Interviewer: What is the target, and where does the binder sit?

Designer: It is a tetratricopeptide repeat-containing protein from Fodinibius, or possibly one domain of it. The site is mostly helical, and a 91-residue minibinder meets it with an N-terminal loop and its first and third helices. All structures and outcomes here are computed predictions, not laboratory measurements.

Interviewer: The target sequence is: MGQKTDQLCERGRSFLEKGNYEQALRLFNQVLNREPNNKEALKNKVLIKISEAPREEAKESLQFALKQLPEDDELHEIAGSFHINNKDVNTGIKHLKRSIQLNGNNELAHYGLGIISANHRSDHARAIEHFSKAIKQNAEFTEAFFNRGCSYLMEDQTDKARQDLITARELGHPDAEDILEKYFAEE

The starting binder is: SRSPGGFSPELENRLYRRANALVLLKELLKLVEEGKDKEEAERIFDQIVKLAKEVYEDPEGFVVDLRRAMKANKDNPKAIEALERLIEEVR

Computed backbone of the complex, before any changes:
């Protein structure tokens, strides 16, 4: 019954907010017993395992979720960051690109490709393109403004860098003021 | 906990630390061009090398940035010399 499942998800989310991952996981497992392909329960179970379980257990949970929902752009985005964090960069890129193929407006997948382009490939022009697509989907994406600003600095596009870093500061990024003072001391 | 996009704090801060290395690089090249404060220039040089080794898993990523700086400074022999020293030291 969808109404019972919705109530279990609400309680699971409440436990997540409180940091009670054991109880949240218990409730999401009850959802999955009723609806084995329930997206919210699969996603939250994966995220709990990534945060709280050994790497191989988290990987198994992610593989299971992708088997249930192979065309879910959010699960591919999560898989992308998981693999990149675990130094499997090529697998991570494949998942991020699949996420964008499934949903071209996935701002987190674009952000991830921006980070990889800048950090792994030293391709700041491509990073700027991806951060720009993330910002187009989320105009308050603080980290995308900050990192596009940093990539603009790496490309010596100082006016654009200044604009992005000011926006990141206004959105509350903790390090934006430091870079603004170092690069754009008052003239 | 998990940041927006799911990356570790180390990975999230890496681009920020690379931008800081660029700040130090610009400072170094200014001191080298002016020919003053040689002790400060060497201190900044050492800071850049240390930071590059902490930030870049593959030193060739930083070498790309240094070669870009060499193109921008092609008419400044002192800057080119300092940049070549940096490339040699981080490899």
């Amino acid at each position: 019954m969808g109404q019972k499942t919705d109530q279990l998800c609400e309680r699971g989310r409440s436990f997540l907010e409180k940091g009670n991952y054991e109880q949240a996981l218990r409730l999401f497992n009850q959802v999955l017993n009723r609806e084995p392909n329930n997206k919210e329960a699969l996603k939250n179970k994966v995220l709990i395992k990534i945060s709280e379980a050994p790497r191989e257990e988290a990987k198994e949970s992610l593989q299971f979720a992708l088997k249930q929902l192979p065309e879910d752009d959010e699960l591919h985005e999560i898989a992308g960051s998981f693999h990149i964090n675990n130094k499997d960069v090529n697998t991570g890129i494949k998942h991020l690109k699949r996420s964008i193929q499934l949903n071209g407006n996935n701002e987190l997948a674009h952000y991830g490709l921006g980070i990889i382009s800048a950090n792994h490939r030293s391709d700041h022009a491509r990073a700027i393109e991806h951060f720009s697509k993330a910002i187009k989907q989320n105009a308050e994406f603080t980290e995308a403004f900050f990192n596009r600003g940093c990539s603009y600095l790496m490309e010596d596009q100082t006016d654009k860098a200044r604009q992005d870093l000011i926006t990141a500061r206004e959105l509350g990024h903790p390090d934006a003021e430091d870079i603004l003072e170092k690069y754009f001391a008052e003239e | 906990s998990r940041s927006p996009g799911g990356f570790s704090p180390e990975l999230e801060n890496r681009l920020y630390r690379r931008a800081n290395a660029l700040v130090l690089l610009k400072e170094l090249l200014k001191l080298v061009e002016e020919g003053k404060d040689k002790e400060e220039a060497e201190r900044i040089f050492d800071q850049i090398v240390k930071l590059a080794k902490e930030v870049y898993e593959d030193p060739e990523g930083f070498v790309v940035d240094l070669r870009r700086a060499m193109k921008a400074n092609k008419d400044n022999p002192k800057a080119i010399e300092a940049l070549e020293r940096l490339i040699e030291e981080v490899r």

What does the first step, R14→N, do?

Designer: The binder's R14, in helix 1, rests against target N119. With asparagine there, the design outperforms the start in silico by a wide margin and becomes the running best. N14 still touches N119, while binder Y16, A19 and L22 gain contacts with target D178, I179 and L153, respectively. Binder R2 loses its salt bridge to target E77. The shorter side chain may let the helix settle closer.

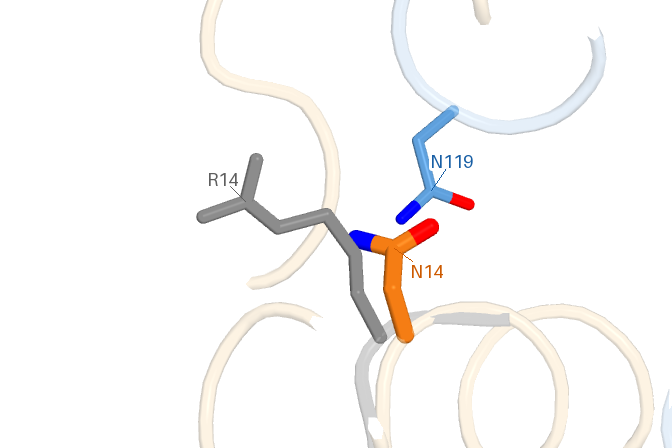
R14→N beside target N119, with the old side chain gray, the new one orange and target residues blue. Dashes in these pictures mark polar contacts in a single prediction; the text follows the consensus of the predictions, so the two can differ.

Interviewer: What about R2→S together with L22→P?

Designer: R2, in the loop, now only grazes target S51, while L22, in helix 1, lies against target L153 and M154. The modelled interface deteriorates sharply, so neither mutation stays. S2 has no stable partner, P22 keeps the leucine's neighbours, and binder A19 loses target I179. Proline lacks the backbone NH that a helix uses for hydrogen bonding, making it the likelier cause, though the pair doesn't isolate it.

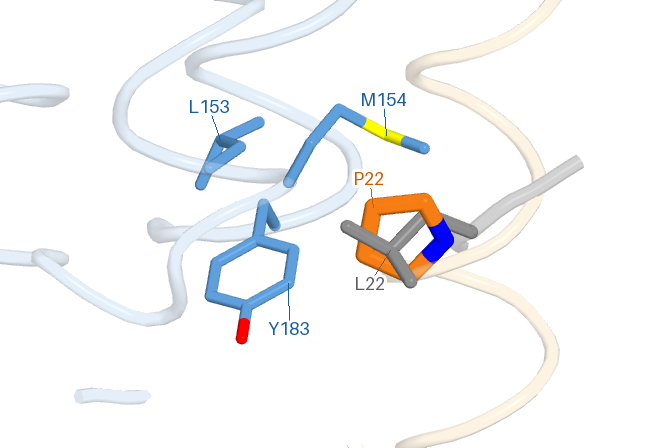
L22→P with target L153, M154 and Y183.

Interviewer: And L15→H with A19→W?

Designer: Both are in helix 1. L15 nestles among target A118, F131, N147 and C150, and A19 touches target I179. This variant greatly underperforms the running best in silico. It cannot be placed reliably on the target, so there are no new contacts to read. A polar ring in a largely nonpolar pocket could be responsible, as could crowding by tryptophan.

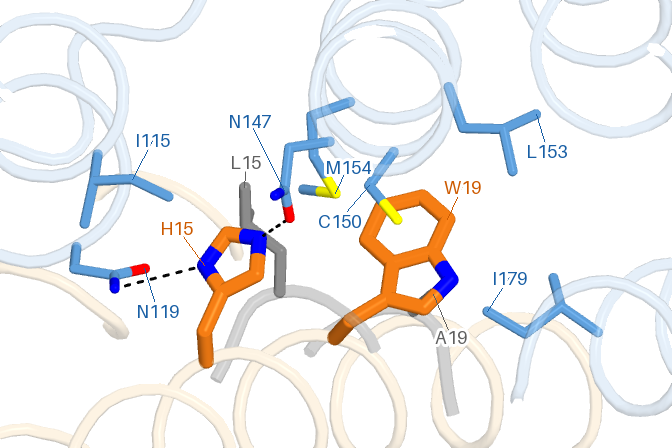
L15→H and A19→W amid target residues including N147, C150 and I179.

Interviewer: What happens with A19→G alone?

Designer: That removes the methyl group touching target I179. The modelled interface deteriorates severely, again leaving no dependable pose. Glycine probably costs both packing and helix stability. Alanine may be about the size this spot accepts, which would also fit the tryptophan result.

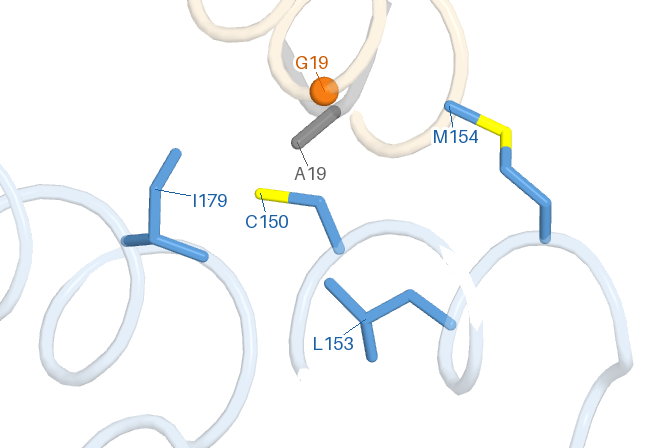
A19→G laid onto the earlier design's pose, with target C150, L153, M154 and I179.

Interviewer: How does Y16→F fare?

Designer: Y16, in helix 1, contacts target F146, D175, D178 and I179, and hydrogen-bonds to D178. The variant underperforms heavily in silico. Phenylalanine keeps the other three neighbours but loses D178. Binder A19 also loses target I179, and binder N20 its hydrogen bond to target K182. A few contacts form elsewhere, but the tyrosine hydroxyl seems important for seating this stretch of helix.

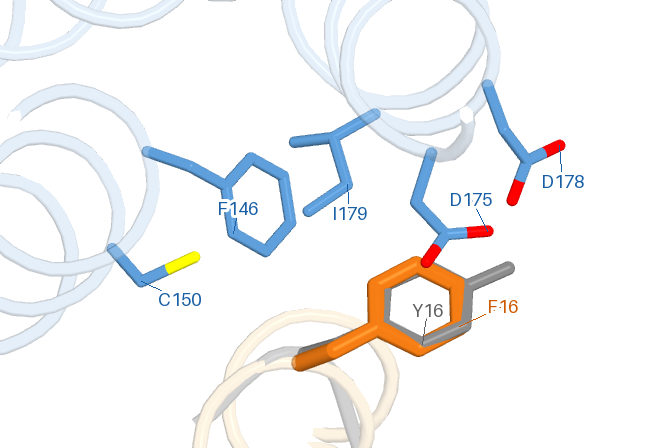
Y16→F with target F146, D175, D178 and I179.

Interviewer: The next step pairs N20→Q with A72→R. What follows?

Designer: N20, in helix 1, has that bond to target K182, while A72, in helix 3, has no lasting contact. The modelled interface improves, and both mutations join the running best. Q20 only brushes target D178 and I179, but R72 reaches target D156 and forms a salt bridge. That charge pair is a plausible reason, although neither mutation appears alone.

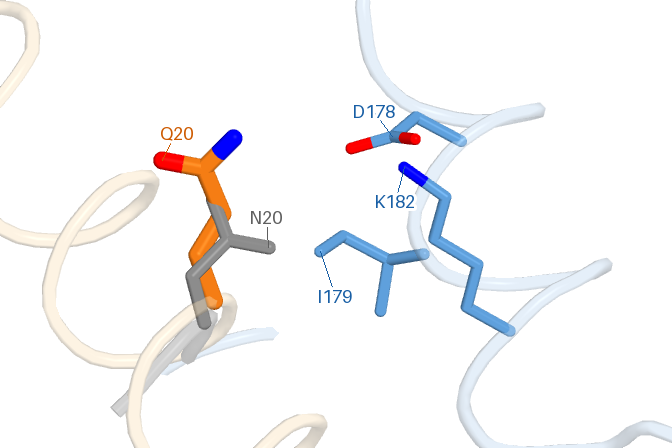
N20→Q near target D178, I179 and K182.

Interviewer: What about D65→I?

Designer: D65, in helix 3, hardly reaches target M154. The isoleucine variant outperforms the running best in silico and replaces it. I65 packs against M154, and binder L11 gains contact with target N85. A nonpolar side chain probably suits methionine better than a carboxylate, which prefers to stay hydrated.

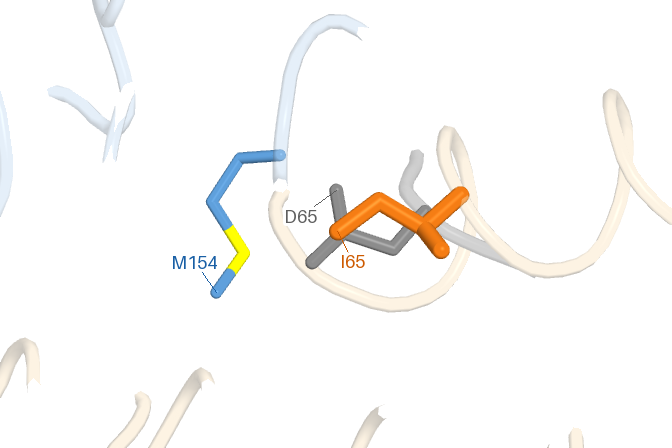
D65→I beside target M154.

Interviewer: And L15→Y?

Designer: Leucine occupies the pocket lined by target A118, F131, N147 and C150. With tyrosine the modelled interface deteriorates, so leucine stays. Y15 keeps those neighbours and adds target I115 and a hydrogen bond to target S151. However, binder L11 loses target I84 and N85, and binder N14 loses target N119. The larger ring may gain its contacts by displacing the start of the helix.

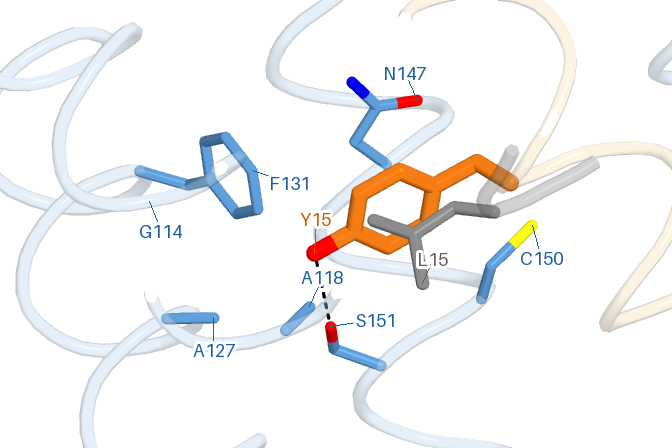
L15→Y among target A118, F131, N147, C150 and S151.

Interviewer: What comes of F7→Q with Y16→S?

Designer: F7, in the loop, lies on target S81, I84, G112 and I115. Y16 sits against target F146, D175 and I179 and bonds to D178. The pair underperforms in silico and is dropped. The binder shifts, leaving Q7 just grazing target L47, while S16 touches F146 and hydrogen-bonds to D175. The loop trades several contacts for others. Losing two aromatic anchors probably lets it slide, but their shares can't be separated.

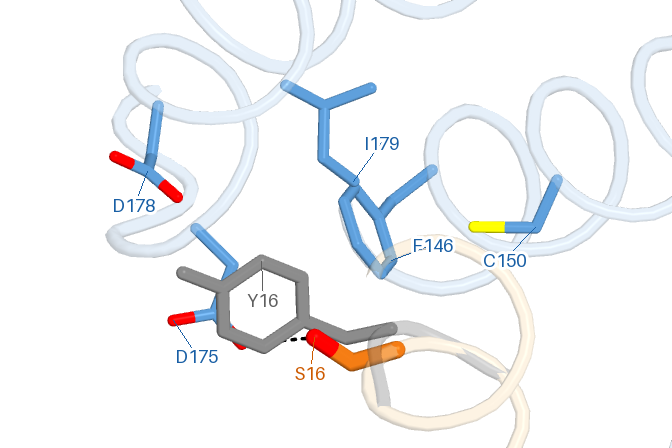
Y16→S with target F146, D175, D178 and I179.

Interviewer: What does R68→K do?

Designer: R68, in helix 3, hydrogen-bonds to the backbone of target M154. The modelled interface holds about level, and the running best keeps arginine. Lysine loses that bond and only skims target E155, suggesting the bond contributes little.

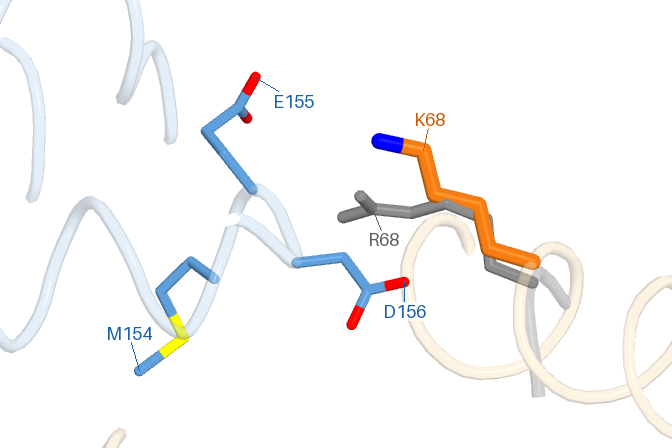
R68→K near target M154, E155 and D156.

Interviewer: And P4→R?

Designer: P4, in the loop, rests on target F141 and E143. The variant roughly ties in silico and isn't kept. R4 retains E143, binder G5 loses its backbone bond to target S81, and binder R18 gains packing against target N119. These small changes may cancel.

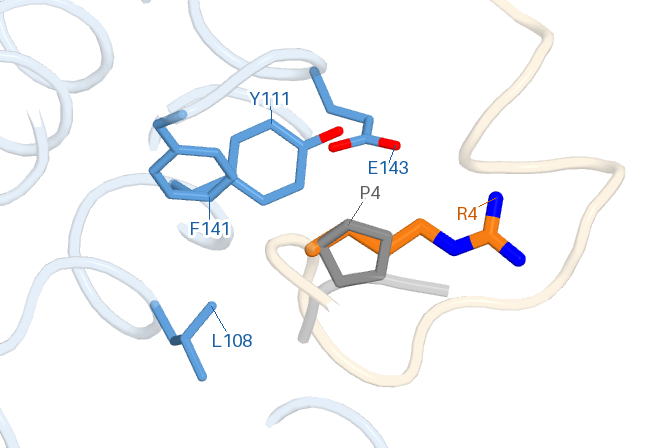
P4→R with target L108, Y111, F141 and E143.

Interviewer: How about its neighbour, G5→T?

Designer: G5 makes that backbone hydrogen bond to target S81. The modelled interface is about as good as before, so glycine stays. Threonine gives up the bond and touches target Y111, F141 and E143, while binder P4 loses F141. It looks like an even exchange.

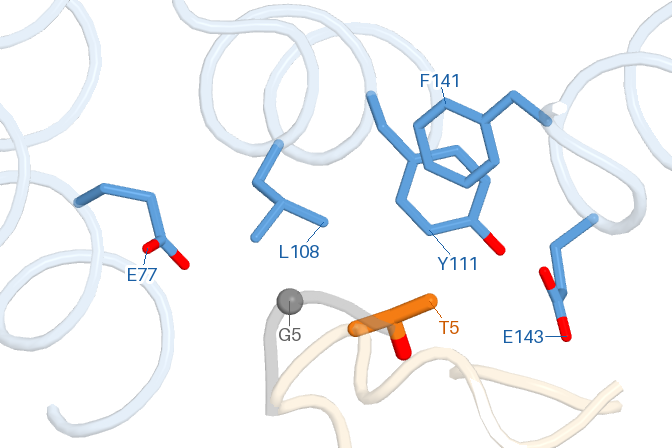
G5→T near target Y111, F141 and E143.

Interviewer: What happens with Q20→W?

Designer: Q20 lightly touches target D178 and I179. In silico there is little difference, and glutamine remains. Tryptophan lies against target D178 and K182, but binder Y16 loses its packing on D178. The added bulk may simply redistribute contact.

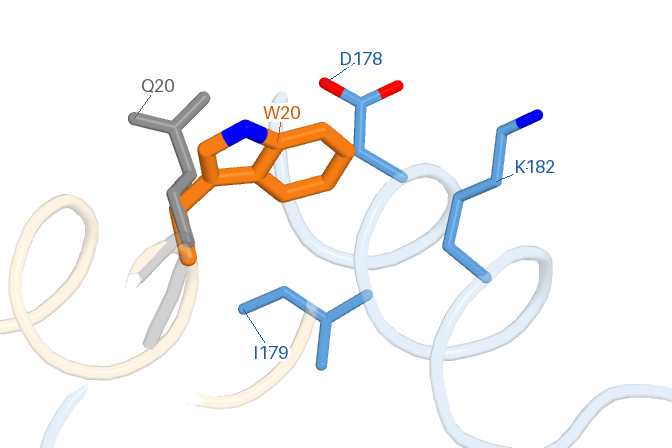
Q20→W beside target D178, I179 and K182.

Interviewer: And G5→S?

Designer: Again the glycine starts with its backbone bond to target S81. Serine performs comparably in silico and isn't carried forward. It touches target Y111 instead, and binder P4 loses target F141. As with threonine, the loop appears to accommodate a small polar side chain without benefit.

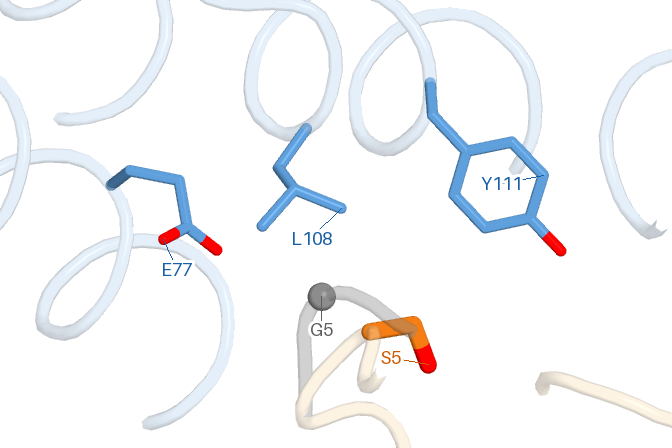
G5→S with target E77, L108 and Y111.

Interviewer: What about K30→Y?

Designer: K30, further along helix 1, has no consistent target partner. The modelled interface neither improves nor deteriorates appreciably, so lysine stays. Tyrosine finds no partner either, probably because this position lies outside the contact surface.

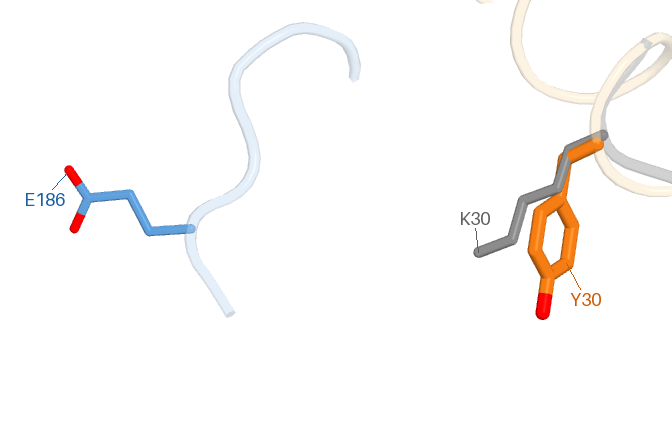
K30→Y with target E186.

Interviewer: Which design ranks highest overall?

Designer: The one carrying R14→N, N20→Q, D65→I and A72→R. It far outperforms the start in silico, and its interface is predicted with confidence.

Its sequence is: SRSPGGFSPELENNLYRRAQALVLLKELLKLVEEGKDKEEAERIFDQIVKLAKEVYEDPEGFVVILRRAMKRNKDNPKAIEALERLIEEVR

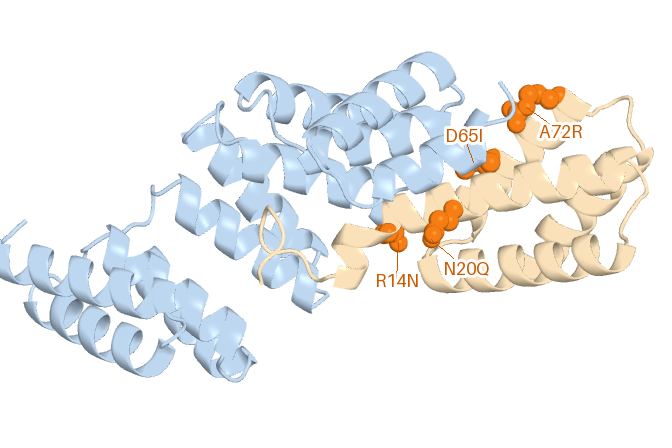
The whole final complex, with the target pale blue, the binder pale orange and side chains that differ from the start as orange spheres.

Interviewer: So what does this target want from a binder?

Designer: The predictions favor a closely fitted helix 1. That means leucine at binder position 15 for the pocket around target F131, tyrosine at 16 to bond with target D178, and alanine at 19 against target C150 and I179. Asparagine is much preferred to arginine at 14. Binder L22 covers target L153 and M154, while binder R18, which is never varied, hydrogen-bonds to target A118, N119 and S122.

Around that core, the favored design has an aromatic F7 against target I84 and I115, a nonpolar residue at 65 beside target M154, and arginine at 72 facing target D156, though only position 65 is tested alone. Binder positions 4, 5, 20, 30 and 68 tolerate the substitutions tried. The predictions argue against glycine at 19, tyrosine at 15 and removing the hydroxyl at 16. Paired mutations also cast doubt on proline at 22, histidine at 15, tryptophan at 19 and replacing the rings at both 7 and 16.